The target is Craniofacial development protein 2-like from Artemia franciscana.

Target sequence: MRTLDKFRIDIAGLSETRLTGFGTLNNETYHILYSGLETRKEAGVGMTLGSRAEKCLVDWEPINEQILRARFATSQAKLTVFVVYAPTNDTVDQIKNDFYRVLSNVVSKAHQHDIVTLCGDFNAKV

Starting minibinder sequence: MEPEYIVKVYDKDGKKFITIVQKNPDGTSALTFMEIDENAPDYNTTEPVKLSELPEWIRELLR

Predicted structure:
Amino acid sequence: MRTLDKFRIDIAGLSETRLTGFGTLNNETYHILYSGLETRKEAGVGMTLGSRAEKCLVDWEPINEQILRARFATSQAKLTVFVVYAPTNDTVDQIKNDFYRVLSNVVSKAHQHDIVTLCGDFNAKV
Amino acid sequence: MEPEYIVKVYDKDGKKFITIVQKNPDGTSALTFMEIDENAPDYNTTEPVKLSELPEWIRELLR
Repeated sequence: MRTLDKFRIDIAGLSETRLTGFGTLNNETYHILYSGLETRKEAGVGMTLGSRAEKCLVDWEPINEQILRARFATSQAKLTVFVVYAPTNDTVDQIKNDFYRVLSNVVSKAHQHDIVTLCGDFNAKV
Repeated sequence: MEPEYIVKVYDKDGKKFITIVQKNPDGTSALTFMEIDENAPDYNTTEPVKLSELPEWIRELLR
């Protein structure tokens, strides 16, 4: 097997961020991108980037407290990653439908030639 | 409880790539993205699977 470029993105649903708005938290080991509610310290998603992933980061966007987009340019390809924290299956249908409507919209706007993938917690469909 | 995996193989510009999303029971996940052998088999999950359900060549990538 040939391994040219492998990078790992640690992804967590960060309901515990207690951070409002959006931003980054950095140290020597990793960087955290986060997206939360404007005024409440609840919910929120984040993406932990190792040094390899950070170096490849082209841009990122805090969509809402359940969706974060990040784009990476690796030596082999461009990759768009959506971190999602989907509503649970027990959530009312209107909330689930709205979440997937927003998700579909932002995914449709991804660069056409990117590899696109979803990470996080999204097994709440149906 | 054990992790589950979502795997996709892409053909792009004459090369093959794989994404492997590991979904942990605690709600966290990890993404591995890499170029793979152009002759590697196609493999795509439609729903999360357990590690033991993955082909051996994919399980070796996770080591």

All structures and effects on binding described here are computed predictions, not measurements.

What does F17L, in the binder's second strand, do to the starting design?

Result: The mutation is expected to help, and this mutant becomes the baseline. F17 lies against target Q76, A77 and I115. The smaller leucine keeps Q76 and I115, while binder K12 stops resting on target I115. A compact hydrophobic side chain may fit better here, though the lost contacts do not explain the gain.

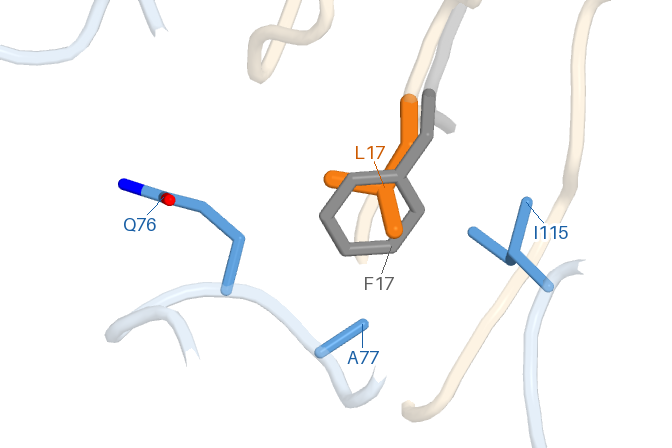
Binder mutation F17L, with the old side chain in gray, the new one in orange and target Q76, A77 and I115 in blue. Dashes in these pictures mark polar contacts in a single prediction; some don't hold up in repeat predictions, and the text doesn't count them.

How does the baseline respond to F33Q and E35Q in strand 3, together with E47D in a loop?

Result: The modelled interface deteriorates sharply. In the baseline, F33 sits among target F7, T74, Q76, L79 and I115, binder E35 grazes target Q76, and binder E47 has no lasting partner. The mutant cannot be placed reliably. Putting polar glutamine into a largely hydrophobic patch is a plausible cause, but the three effects are not separated.

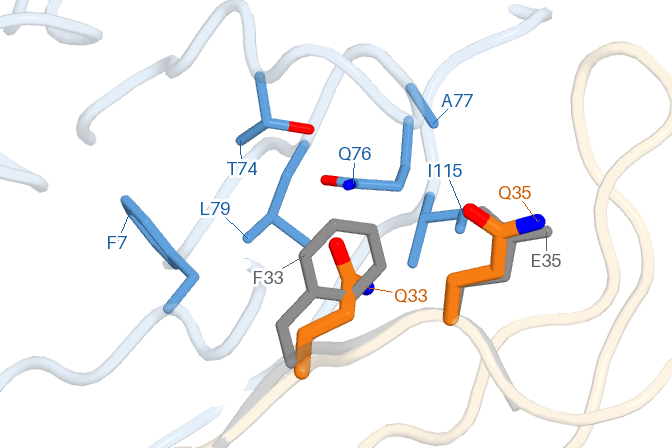
F33Q and E35Q, overlaid on the baseline pose, with target F7, T74, Q76, L79 and I115.

What happens when G27Q adds a side chain in strand 3?

Result: This mutant is expected to be a far weaker binder. G27 only brushes target G120 and D121, yet with glutamine no dependable binding arrangement emerges. The position may need glycine's small size or its unusual backbone freedom.

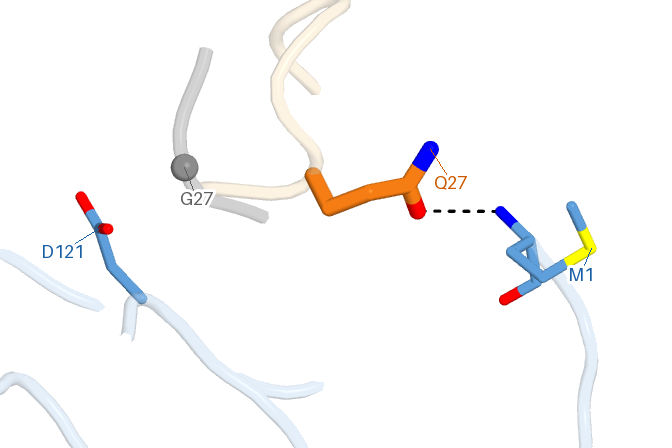
G27Q with target M1 and D121.

What is the effect of combining A30S and L31T in strand 3 with L61A in the helix?

Result: The combination is expected to hurt greatly. Binder L31 rests against target V81 and T117, whereas threonine shows only a backbone hydrogen bond with target I11. At two previously unengaged binder positions, S30 skims target I11 and A12, and A61 makes a backbone hydrogen bond to target R8. Other contacts appear, but binder K23 loses its bond to target F122. The loss of leucine's hydrophobic packing may outweigh the additions.

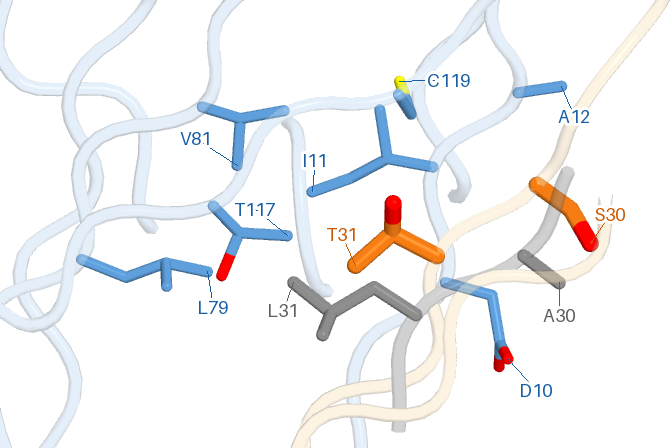
L31T and A30S with target I11, A12, V81 and T117.

Does K15Q, in strand 2, change the prediction?

Result: The modelled interface is about as good as before, and the baseline keeps K15. Lysine hydrogen-bonds to the backbone of target Q76, while glutamine leans against that residue. Binder G27 gains a backbone hydrogen bond to target Y85, and binder K23 loses its bond to target F122. The positive charge at position 15 appears dispensable.

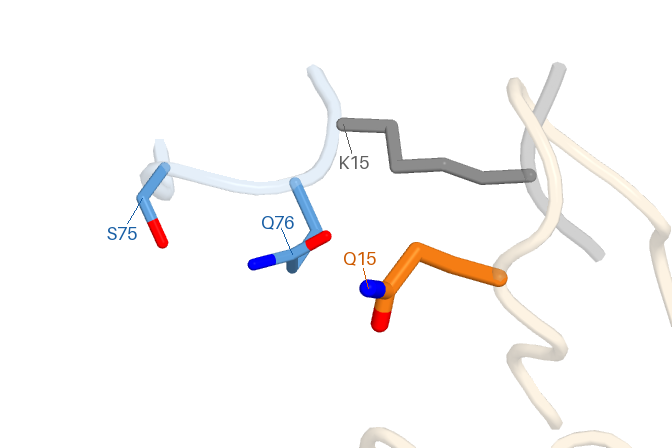
K15Q with target S75 and Q76.

What follows from R63K at the binder's C-terminus?

Result: Predicted binding is essentially unchanged, and the mutation is not kept. Neither arginine nor lysine holds a steady contact with the target, and the swap preserves the charge.

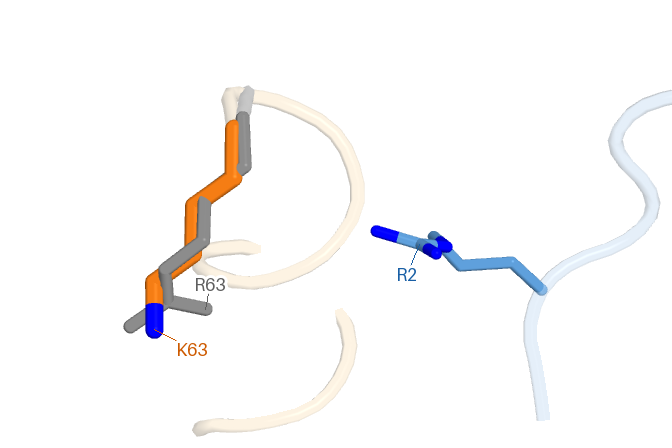
R63K with target R2, the baseline overlaid on the mutant's pose.

How does M34S, in strand 3, fare?

Result: A much weaker binder is expected. M34 has only marginal contact with target R2 and K6, but the serine mutant has no reliable placement. Such light contacts do not explain so large a loss.

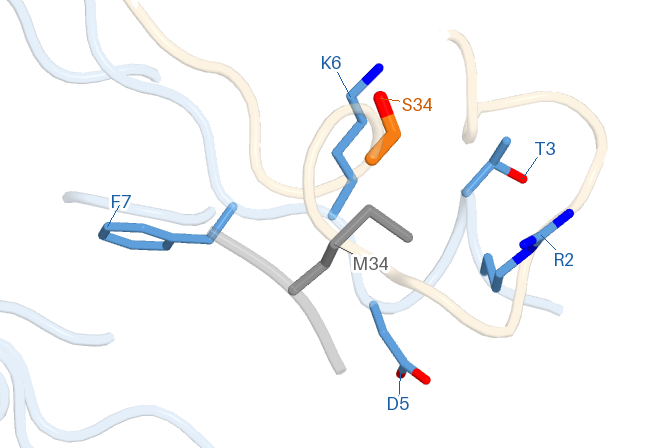
M34S, overlaid on the baseline pose, with target R2, K6 and F7.

What about M34D at the same position?

Result: The modelled interface deteriorates severely. Aspartate could in principle pair with target R2 or K6, the positive residues that methionine brushes, but no convincing complex is predicted. Serine and aspartate are both short and polar, so methionine's nonpolar length or its greater suitability for a strand may matter.

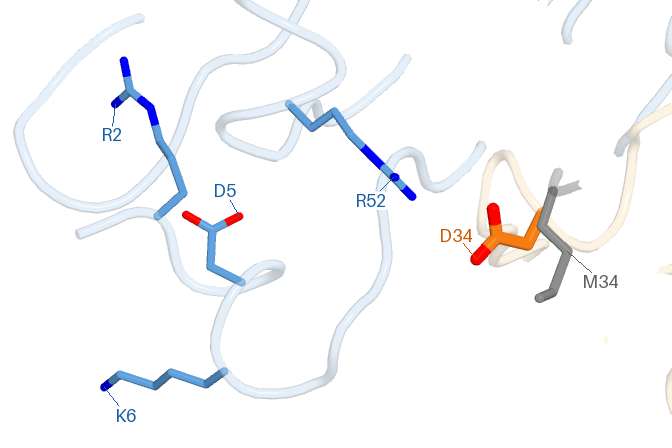
M34D with target R2, D5, K6 and R52.

What does A30S do on its own?

Result: It is expected to make little difference, and A30 stays. Alanine has no consistent target contact, and serine only grazes target I11 and A12. This suggests that the loss in the earlier mutant containing A30S comes from L31T, L61A or the combination.

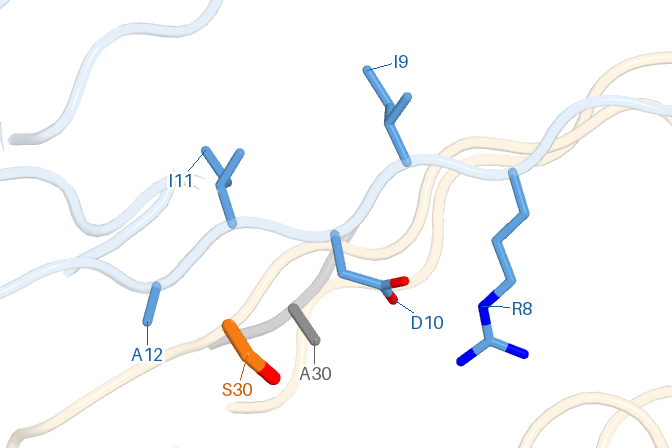
A30S with target D10, I11 and A12.

How do Y10V and K12A in strand 1 perform alongside S29I in strand 3?

Result: Together they are expected to hurt badly. In the baseline, Y10 lies against target I115, while binder K12 and S29 hydrogen-bond to the backbones of target H113 and G120, respectively. The mutant cannot be positioned with confidence. Valine has less reach than tyrosine, and neither alanine nor isoleucine can form a side-chain hydrogen bond, so any of the three could contribute.

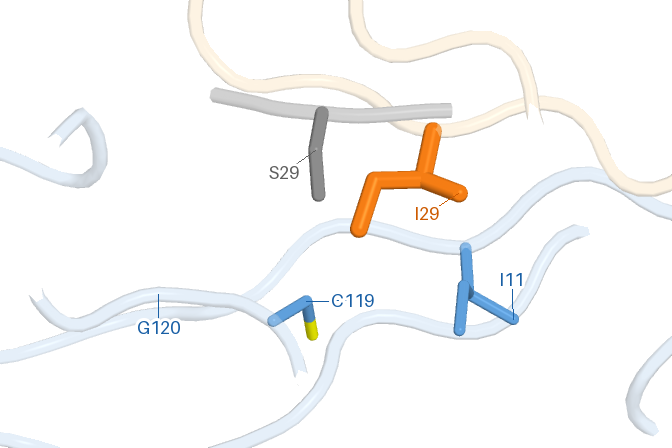
S29I with target I11, C119 and G120.

What comes of K23L in strand 2, T28S in strand 3 and P48L in a loop?

Result: The modelled interface improves, and all three mutations join F17L in the baseline. K23 hydrogen-bonds to the backbone of target F122, whereas leucine nestles against that residue. Binder S28 picks up a faint contact with target G13 that threonine lacks, and position 48 has no steady partner either way. Matching leucine to a hydrophobic phenylalanine is a likely source of the gain, although no mutant isolates it.

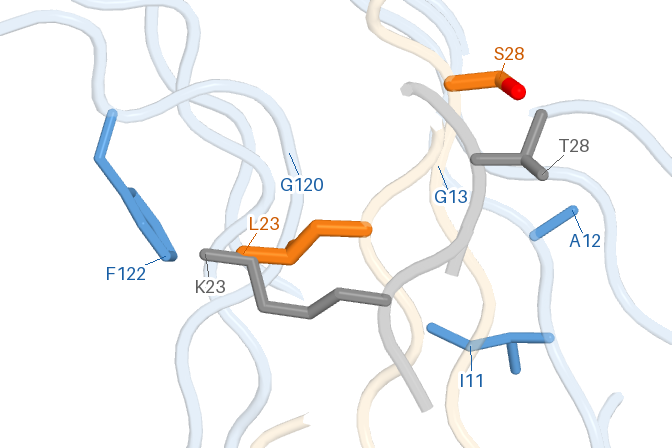
K23L and T28S with target G13, G120 and F122.

On this baseline, what is the effect of F33M?

Result: The mutant is expected to bind far more weakly. F33 contacts target F7, I9, T74, L79 and I115, and its backbone pairs with target I9. Methionine instead meets target T74, Q76 and A77, and its backbone bond moves to target F7. Binder K12 loses its bond to target H113, and binder L17 and E35 lose their packing against target F7. Since F33Q also belongs to a much poorer mutant, the aromatic ring may be what anchors the strand in this hydrophobic patch.

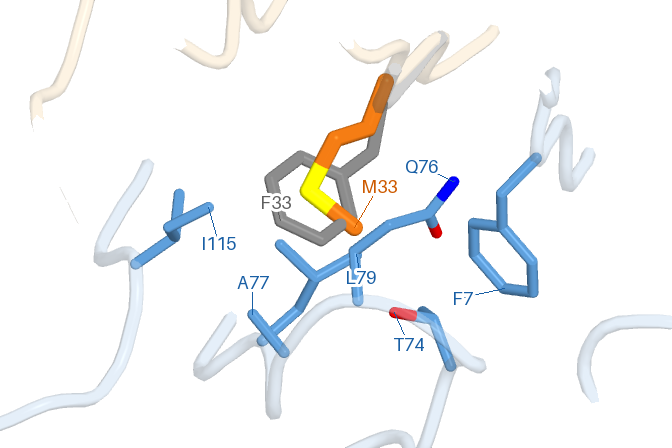
F33M with target F7, T74, L79 and I115, the baseline overlaid on the mutant's pose.

How does S29I behave as a single mutation?

Result: It is expected to hurt severely. S29 pairs its backbone with target G13, and it both touches target G120 and hydrogen-bonds to that residue's backbone. With isoleucine, no trustworthy arrangement is found. A bulky, branched side chain with no hydroxyl probably suits this close approach to the target backbone poorly.

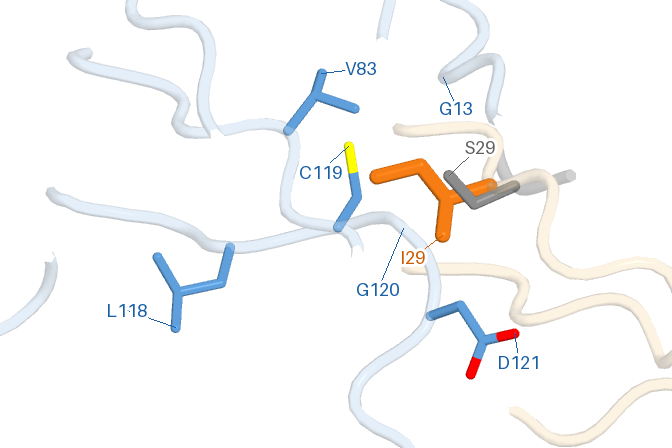
S29I, overlaid on the baseline pose, with target G13, C119 and G120.

What if S28D and L31V in strand 3 are combined with the loop mutation I36V?

Result: The modelled interface deteriorates greatly. Binder S28 and I36 only skim target G13 and K6, respectively, but binder L31 fits against target I11, V81 and T117 and shares a backbone bond with I11. The mutant's placement is uncertain. Valine, like the earlier threonine, is shorter than leucine and may not reach this patch, though neither is tested alone.

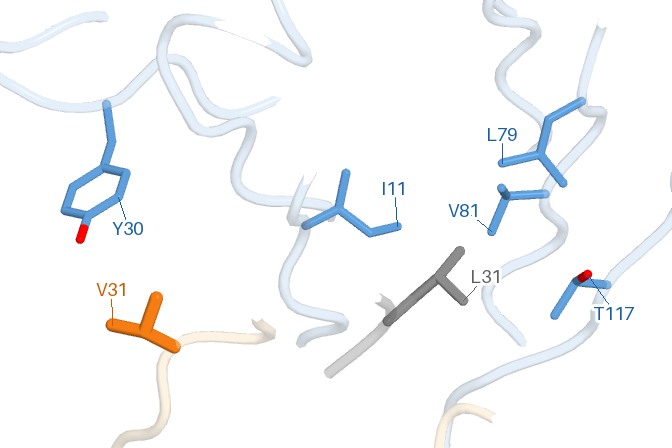
L31V, overlaid on the baseline pose, with target I11, V81 and T117.

Where do I6R, L23F and S29A, one in each strand, leave the design?

Result: A far weaker binder is expected. The binder shifts, with A29 pairing to target I11 where serine pairs to G13, and binder L31 pairing to target I9. Position 23 moves from target F122 to C119, and position 6 trades a light touch on target F122 for T117 and L118. The bond from serine to target G120 is gone. Its loss may let the strand slip, but the two larger side chains could also be responsible.

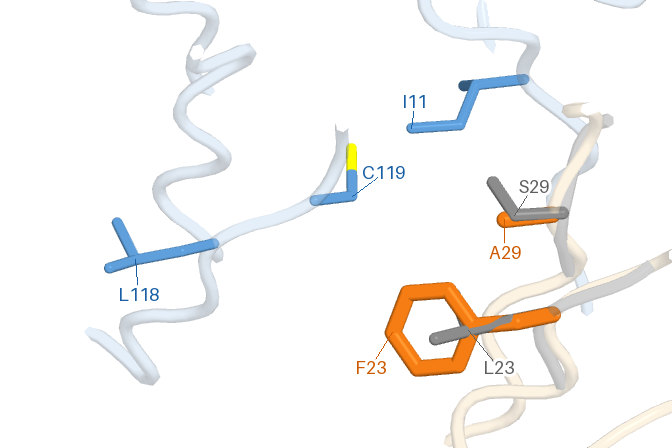
S29A and L23F with target I11, L118 and C119, the baseline overlaid on the mutant's pose.

What is predicted for V21M in strand 2 with A30W and T32I in strand 3?

Result: This set is expected to hurt a great deal. Position 21 leaves target C119 for F122, which binder L23 no longer contacts. Tryptophan spreads over target D10, I11 and A12, where alanine only brushes the last two. Isoleucine keeps threonine's contact with target R8 but loses its hydrogen bond to target D10, and binder L17 and E35 each lose an interaction with target F7. The added bulk seems to displace existing contacts, with no single mutation clearly to blame.

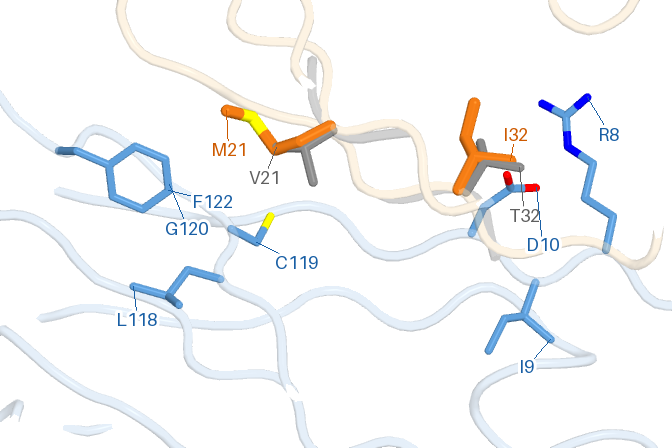
T32I and V21M with target R8, D10, C119 and F122.

What does T32G do in strand 3?

Result: The modelled interface deteriorates steeply. T32 lies against target R8 and hydrogen-bonds to target D10, and the glycine mutant finds no reliable fit. Both glycine and the earlier isoleucine lack the hydroxyl, which suggests that this bond matters. Glycine may also loosen the strand.

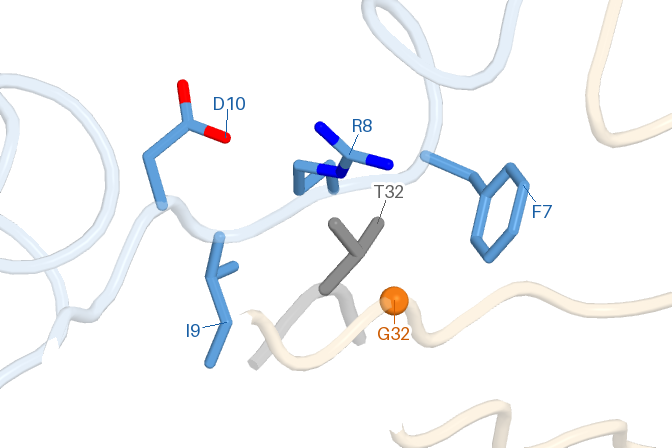
T32G with target F7, R8, I9 and D10.

The best design overall carries F17L, K23L, T28S and P48L. It is expected to be a much stronger binder than the starting design, and its interface is predicted with confidence.

Final sequence: MEPEYIVKVYDKDGKKLITIVQLNPDGSSALTFMEIDENAPDYNTTELVKLSELPEWIRELLR

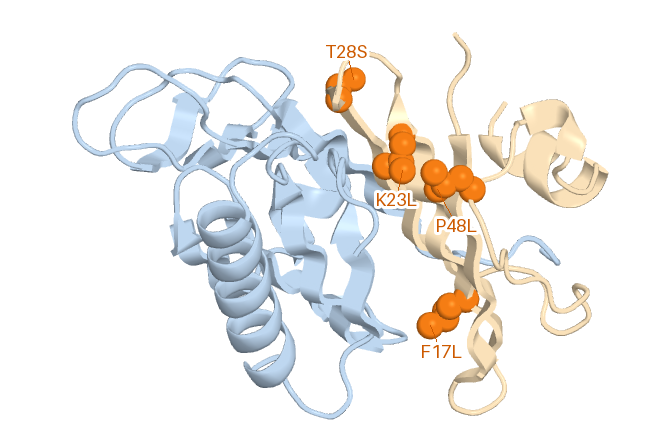
The final complex, with the target in pale blue, the binder in pale orange and the side chains that differ from the start as orange spheres.

The predictions favor a binder whose third strand pairs with the target backbone, joining binder S29, L31, F33 and E35 to target G13, I11, I9 and F7, respectively. Along that strand, single mutations support glycine at 27, a small hydroxyl-bearing serine at 29, threonine at 32 for target D10, an aromatic ring at 33 for the patch around target F7, L79 and I115, and methionine at 34, which ends up against target R8. Leucine at 31 also appears preferred, on evidence from combined mutations only.

Beside this strand, the predictions favor leucine at 17 near target F7 and Q76 and, less certainly, leucine at 23 against target F122. Binder Y10, K12 and V21 add contacts with target I115, H113 and C119, respectively, though their individual importance is untested. K15Q, A30S and R63K are tolerated. The changes to avoid are added bulk at 27 or 29, short polar residues at 34, loss of the hydroxyl at 32 or the ring at 33, and combinations that shift the strand pairing.